The patch of TusB that this binder covers runs from a greasy stretch of helix, across neighbouring strands and loops, to a polar area carrying both acidic and basic side chains. The target comes from Enterobacterales, and the binder is a 73-residue miniprotein that lays two helices against it. All the structures and binding outcomes here are computed predictions, not measurements.

Target sequence: MLHTLMTSPFRCDLSAILRLLAAGDDVLLLQDGVIAALDGSAPLEALLKAPINLYVLKEDLEARGLLAQISPRATVVGYTDFIQLAVRNPQQMAW

Starting binder: GRADLIRQFDDVDDQMEAVTLGTMAELQEVQADAKRARRSPAEGIAKTGDAFISTMEALIKRMLDLRRRILAA

Computed backbone of the complex, before any changes:
Amino acid sequence: MLHTLMTSPFRCDLSAILRLLAAGDDVLLLQDGVIAALDGSAPLEALLKAPINLYVLKEDLEARGLLAQISPRATVVGYTDFIQLAVRNPQQMAW
Amino acid sequence: GRADLIRQFDDVDDQMEAVTLGTMAELQEVQADAKRARRSPAEGIAKTGDAFISTMEALIKRMLDLRRRILAA
């Protein structure tokens, strides 16, 4: 399943997201959701307790000046990678 | 002023969200239509992907410009 987080993890029901994560799920952080990829952050640690694949959109990091502060445990991806993630995941959830 | 620039930044951000959600829905439709027609979805995926990338690159360029102006204000 693909989960897209487009809002700040501090302004959404993160616990609802965490309850729905399953092993092997793809989580893509977009827009304000990219804050969850910040190195040392509580949302990052919470997400990575599940064995999921964590992705963060480069362009949204750049727009917010955050590219240098993201954890190496999140994979930085571009818009082409977004298309590939959406195509390979028939089940999707937007947060 | 700065407040007006922040409102414009938020408006562009809202547009990017709408384009992202619309693209996700369109990709699902393209794949479902191809399956029903017993045809490859590759052309439709590429067309949808190219349109998405073109639109998002224009919007992100505007966001970067607004960010620069907000920081300078």
């Amino acid at each position: 399943m693909l989960h897209t987080l487009m809002t700040s993890p501090f302004r959404c029901d993160l616990s609802a997201i965490l309850r729905l994560l399953a092993a092997g799920d793809d989580v893509l952080l977009l827009q304000d959701g990219v804050i969850a990829a910040l190195d040392g952050s509580a949302p990052l640690e919470a997400l990575l307790k599940a064995p999921i694949n964590l992705y963060v959109l480069k362009e949204d990091l750049e727009a917010r000046g955050l590219l240098a502060q993201i954890s190496p445990r999140a994979t930085v991806v571009g818009y082409t990678d977004f298309i590939q993630l959406a195509v390979r995941n028939p089940q999707q959830m937007a947060w | 002023g700065r407040a007006d620039l922040i409102r414009q930044f938020d408006d562009v951000d809202d547009q990017m969200e709408a384009v992202t959600l619309g693209t996700m829905a369109e990709l699902q439709e393209v794949q479902a239509d191809a399956k029903r027609a017993r045809r490859s979805p590759a052309e439709g995926i590429a067309k949808t992907g190219d349109a998405f990338i073109s639109t998002m690159e224009a919007l992100i360029k505007r966001m970067l410009d607004l960010r620069r102006r907000i920081l300078a204000a």

At the outset, the binder's first helix reaches from target Gln31 and Arg64 to Val87, while its second crosses target Ile83, Phe82 and Tyr79 on its way to Ala63. Each step changes the best design so far and is compared with it.

## Step 1: E17N and M24N

On the first helix, binder Glu17 grazes target Met6 and Gln31, while Met24 rests against target Thr4, Phe82 and Gln92. In the double asparagine variant, the predicted interaction is greatly weakened, and neither change is kept. Asn24 hydrogen-bonds to Gln92 but leaves Thr4, and binder Gln28 loses its bond to the backbone of target Pro90. A short polar residue may fill methionine's space poorly, though E17N could also contribute.

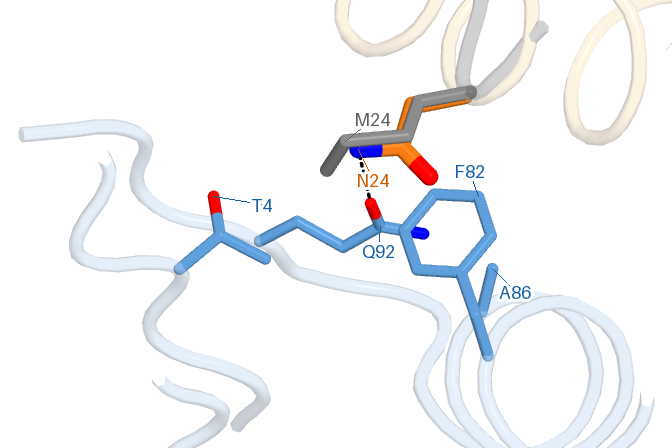
M24N beside target Thr4, Phe82, Ala86 and Gln92, with the old side chain gray, the new one orange and target residues blue. Each close-up shows one of several predicted models, with close polar atoms joined by dashes; some don't hold up in repeat predictions, and the text doesn't count them.

## Step 2: Q31Y and R67H

The binder's own Gln31 leans on target Val87, and its Arg67 hydrogen-bonds to the backbone of target Ala63. On this prediction, Q31Y with R67H would make binding far weaker, so both are dropped. The variant cannot be placed reliably, leaving no contacts to explain why.

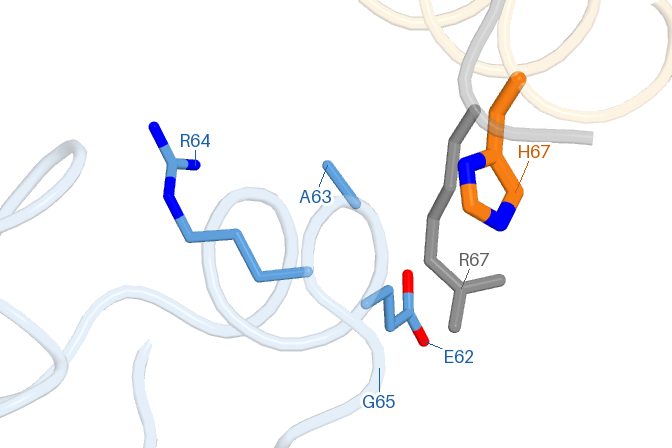
R67H with target Glu62, Ala63, Arg64 and Gly65.

## Step 3: M63R

Binder Met63, on the second helix, sits against target Ala63. If the binder takes on M63R, its engagement will likely be greatly enhanced, and this becomes the best design so far.

The contacts do not readily explain it. Arg63 lies near the like-charged target Arg64, binder Asp13 loses its salt bridge to that residue and a hydrogen bond to target Gln31, and binder Leu64 leaves Ala63. In return, binder Glu17 gains packing against target Met6 and a backbone hydrogen bond to target Gln31.

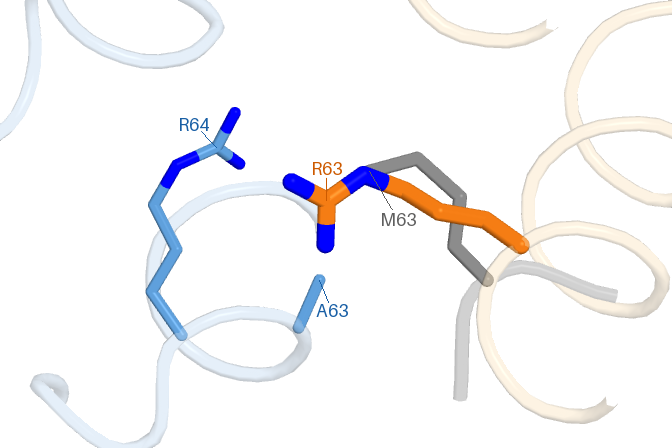
M63R with target Ala63 and Arg64.

## Step 4: E57A and R63A

Binder Glu57 brushes target Tyr79, and the new Arg63 neighbours target Arg64. With both cut back to alanine, the modelled interaction is much weakened, and the pair is discarded. Neither alanine holds a contact, binder Glu17 gives up its recent gains, and binder Ile53 leaves Tyr79. This fits a real role for Arg63, although E57A may share the blame.

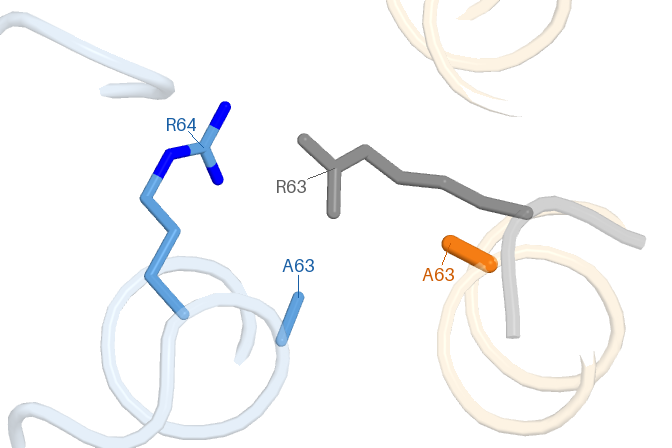
R63A with target Ala63 and Arg64.

## Step 5: Q31I and F52E

Binder Gln31 touches target Val87, and Phe52, on the second helix, nestles among target Tyr79, Phe82 and Ile83. Q31I with F52E is predicted to make binding far weaker, and neither stays. No dependable arrangement emerges, but burying a carboxylate among greasy side chains is a plausible cost.

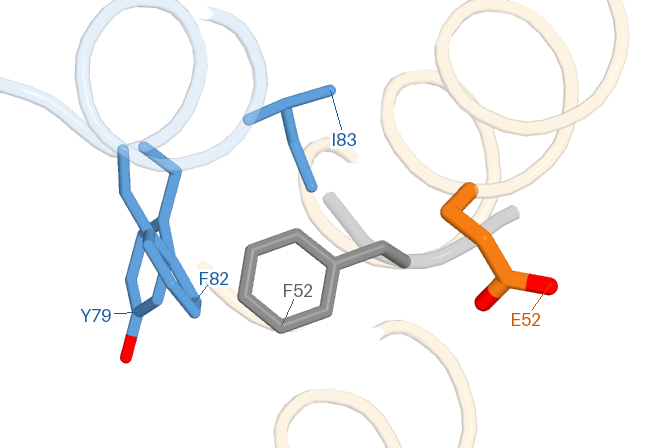
F52E with target Tyr79, Phe82 and Ile83.

## Step 6: D13G and E17W

Binder Asp13 and Glu17 both make backbone hydrogen bonds to target Gln31, and Glu17 also meets target Met6. With D13G and E17W, engagement is expected to be badly impaired, so they are set aside. Trp17 still meets Met6 and binder Leu64 regains target Ala63, but those hydrogen bonds vanish. Their loss may matter, as may glycine's tendency to loosen a helix.

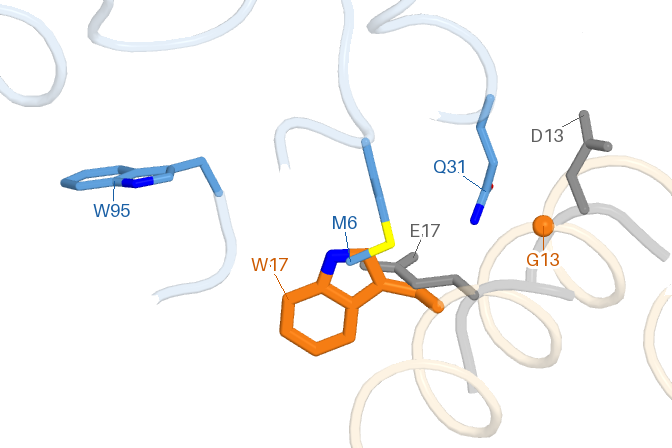
E17W and D13G with target Met6, Gln31 and Trp95.

## Step 7: I53M and I60L

On the second helix, binder Ile53 presses on target Tyr79, while Ile60 only skims target Glu59, Asp60, Ala63 and Tyr79. In this variant, the computed interaction is roughly preserved, and the best design so far stands. Met53 keeps Tyr79, and Leu60 settles against Glu59 and Tyr79. Similar hydrophobic residues seem tolerated here, with no evident reward for the closer packing.

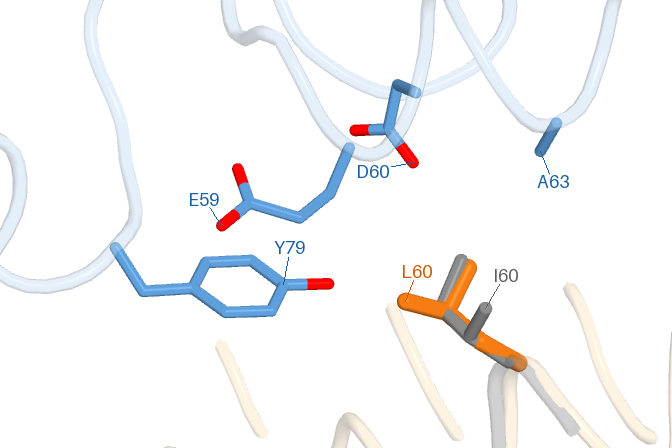
I60L with target Glu59, Asp60, Ala63 and Tyr79.

## Step 8: F52W

Binder Phe52, lodged against target Tyr79, Phe82 and Ile83, now changes alone. On this prediction, F52W would make binding weaker, so phenylalanine stays. Tryptophan reaches the same partners, so lost contacts are not the explanation. Perhaps its larger ring system fits them less comfortably.

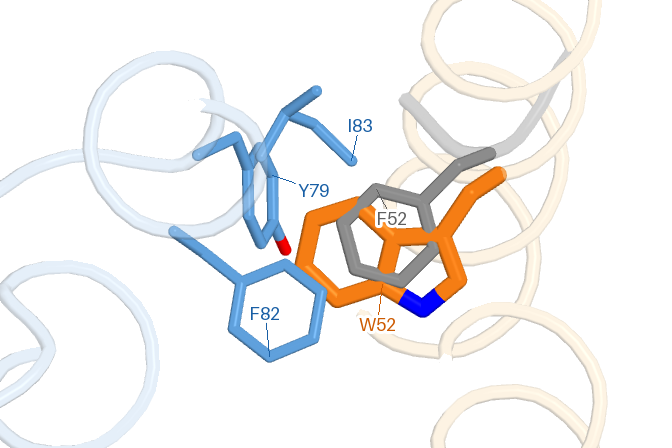
F52W with target Tyr79, Phe82 and Ile83.

## Step 9: D13I and L21A

Binder Asp13 has its backbone hydrogen bond to target Gln31, and Leu21 covers target Met6. If the binder adopts D13I and L21A, engagement will likely be severely impaired, and both are left behind. The variant's placement is uncertain, so it is only a guess that alanine is too short to cover Met6 or that isoleucine dislikes its polar surroundings.

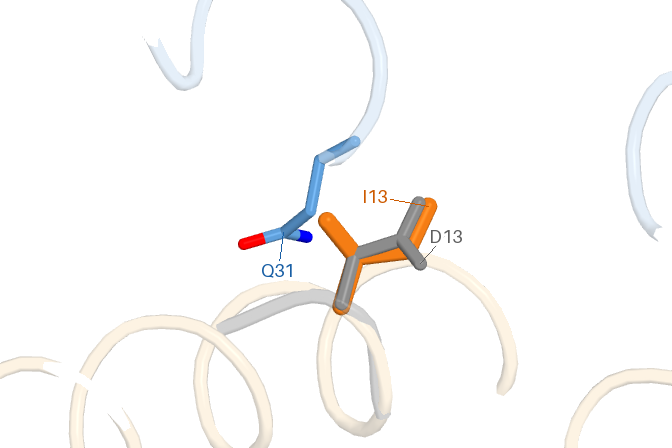
D13I near target Gln31, with the variant laid onto the earlier design's pose.

## Step 10: E17A and L27Q

Binder Glu17 contacts target Met6 and Gln31, while Leu27, further along the first helix, lies on target Ile83 and Val87. In the E17A and L27Q variant, the predicted interaction is sharply weakened, and neither is retained. There is no trustworthy pose to inspect. Alanine's short reach and glutamine's polarity against a greasy helix are both possible causes.

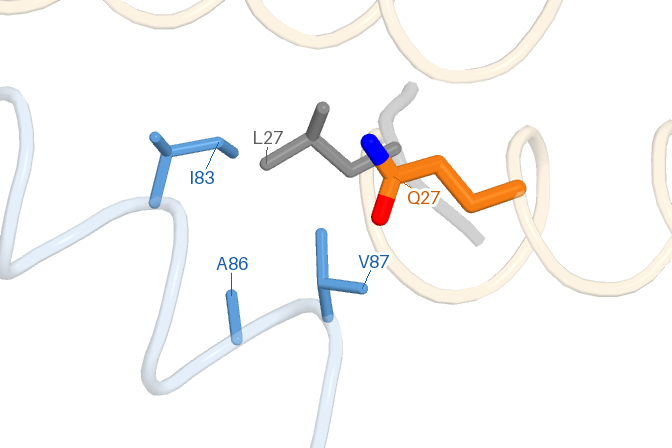
L27Q with target Ile83, Ala86 and Val87.

## Step 11: L27F and I53T

Binder Leu27 rests on target Ile83 and Val87, and Ile53 on target Tyr79. As modelled, L27F with I53T would make binding much weaker, and the pair is rejected. The binder shifts: Phe27 meets target Ile83, Ala86 and Gln92, Thr53 merely grazes Ile83, and the backbone hydrogen bonds to target Gln31 disappear. Extra bulk at one position and less grip at the other may unseat the helices.

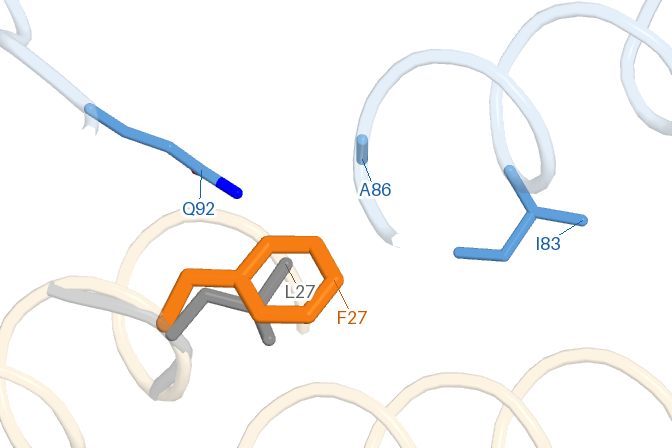
L27F with target Ile83, Ala86 and Gln92, with the old binder laid onto the new pose.

## Step 12: E17R and I60N

Binder Glu17 meets target Met6 and Gln31, while Ile60 sits loosely by target Glu59, Asp60, Ala63 and Tyr79. With E17R and I60N, engagement is expected to be enhanced, and both carry forward.

Arg17 lies against Met6 and Gln31 and hydrogen-bonds to the Met6 backbone, while Asn60 packs against Glu59. Binder Asp13 trades its backbone bond to target Gln31 for a salt bridge with target Arg64, and binder Leu27 slips off target Ile83. Arginine's long stem and hydrogen-bonding tip plausibly suit these target loops, but its share cannot be separated from asparagine's.

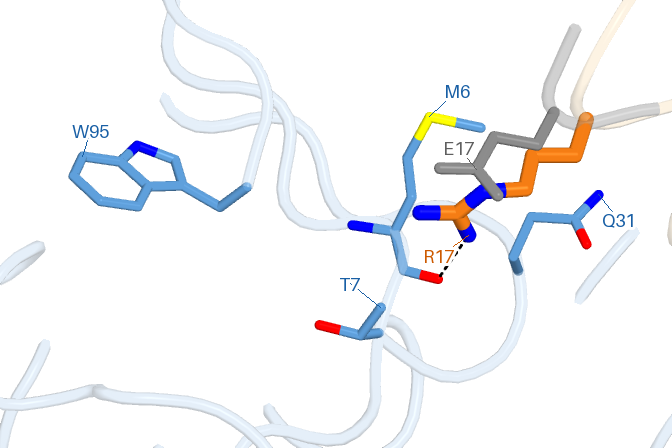
E17R with target Met6, Thr7, Gln31 and Trp95.

## Step 13: D4E

Binder Asp4, near the start of the first helix, has no lasting contact with TusB. In the D4E variant, the predicted interaction is essentially preserved, and the change is not adopted. Glu4 keeps the same charge and also stays clear of the target, which probably explains the indifference.

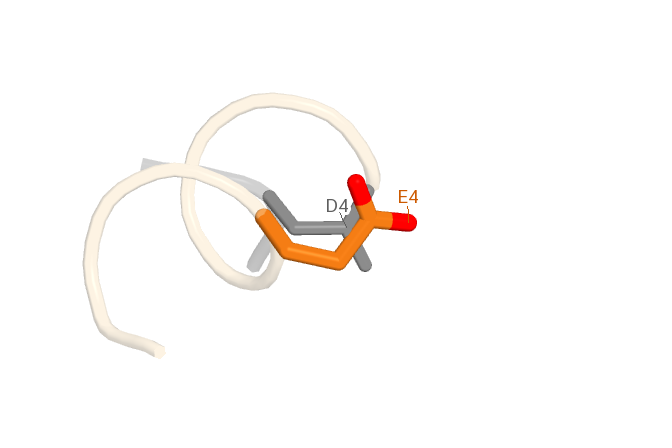
D4E, with no target residue close enough to draw.

## Step 14: D13E and T20K

Binder Asp13 pairs with target Arg64, close to the acidic Asp32 and Asp60, and binder Thr20 touches target Phe82. On this prediction, D13E with T20K would make binding stronger, giving a new best design so far.

Lys20 lies along target Leu30 and Phe82, hydrogen-bonds to target Gln31 and forms a salt bridge with Asp60. Glu13 keeps the Arg64 bridge and restores the backbone bond to Gln31, while binder Leu27 returns to target Ile83. Lysine seems well matched to this border, offering carbon to the greasy side and charge to the polar side, though glutamate's extra reach may help too.

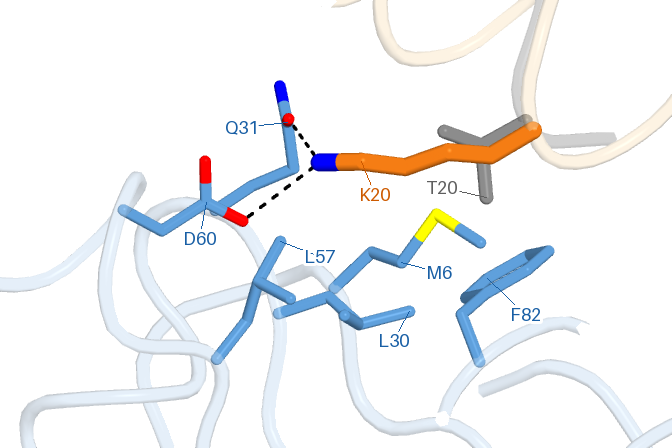
T20K with target Met6, Leu30, Gln31, Leu57, Asp60 and Phe82.

## Step 15: E26K

Binder Glu26, on the first helix, makes no consistent contact with the target. If E26K reverses its charge, engagement will likely be about the same, so glutamate remains. Lys26 finds no partner either. Binder Arg17 loses its bond to the backbone of target Met6, suggesting that this bond alone is not decisive.

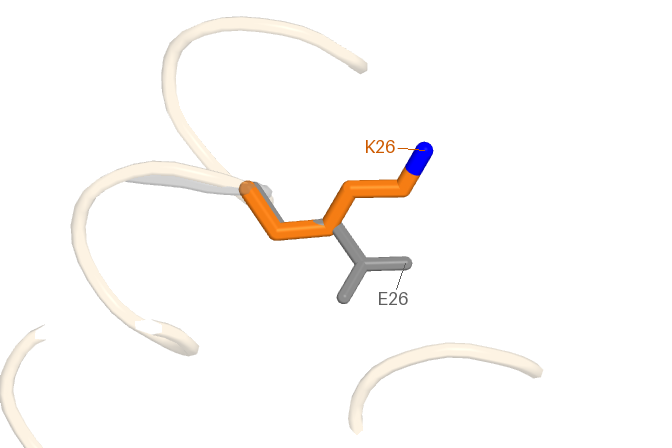
E26K, with no target residue near enough to show.

## Step 16: L27V and N60L

Binder Leu27 contacts target Ile83 and Val87, and Asn60 contacts target Glu59. In the L27V and N60L variant, the computed interaction is greatly weakened, and neither change survives. Val27 exchanges Ile83 for target Ala86, and Leu60 adds target Tyr79. Meanwhile binder Glu57 loses its packing against Tyr79, and binder Arg63 loses a hydrogen bond to the Glu59 backbone. Leu60 is tolerated in step 7, which casts suspicion on the shorter valine, but there it replaces isoleucine, so losing Asn60 may also count.

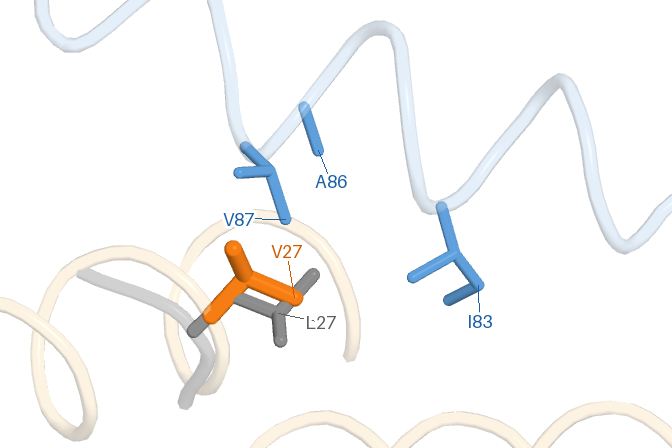
L27V with target Ile83, Ala86 and Val87.

## What TusB wants from a binder

The best design overall comes from step 14 and carries D13E, E17R, T20K, I60N and M63R. It is predicted to bind far better than the start, with a confidently modelled interface.

Final binder: GRADLIRQFDDVEDQMRAVKLGTMAELQEVQADAKRARRSPAEGIAKTGDAFISTMEALNKRRLDLRRRILAA

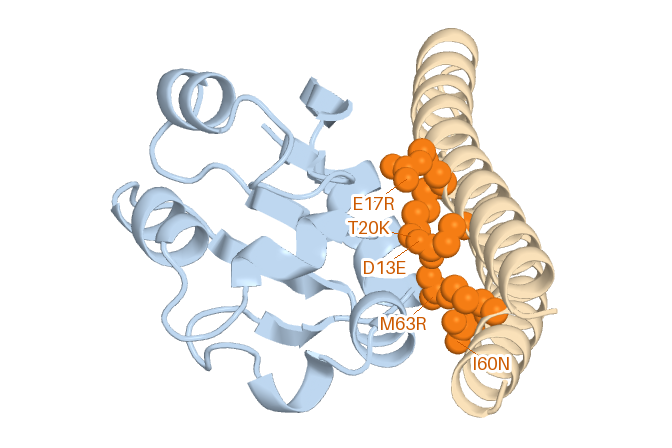
The whole final complex, with the target pale blue, the binder pale orange and side chains that differ from the start as orange spheres.

Over target Tyr79, Phe82, Ile83 and Val87, the predictions favor hydrophobic side chains of well-matched size. Binder Phe52 is preferred to tryptophan in a direct comparison. Paired changes also point to keeping binder Met24 and Leu27, a greasy residue at position 53, and Leu21 over target Met6.

Toward the polar end, they favor long, charged side chains. Binder Arg63 is the only gain isolated by a single change, and in the final complex it forms a salt bridge with target Asp60 and hydrogen-bonds to the Glu59 backbone. Binder Arg17 by the target's Met6 loop, Lys20 reaching target Asp60, Glu13 facing target Arg64 and the smaller Asn60 against target Glu59 are each supported as half of a pair.

The predictions argue against putting polar residues into the greasy patch, resizing binder Leu27, enlarging Phe52, or trimming positions 13, 17 and 63 to glycine or alanine, though most of these warnings rest on paired changes. Binder positions away from the interface, such as 4 and 26, appear to offer little.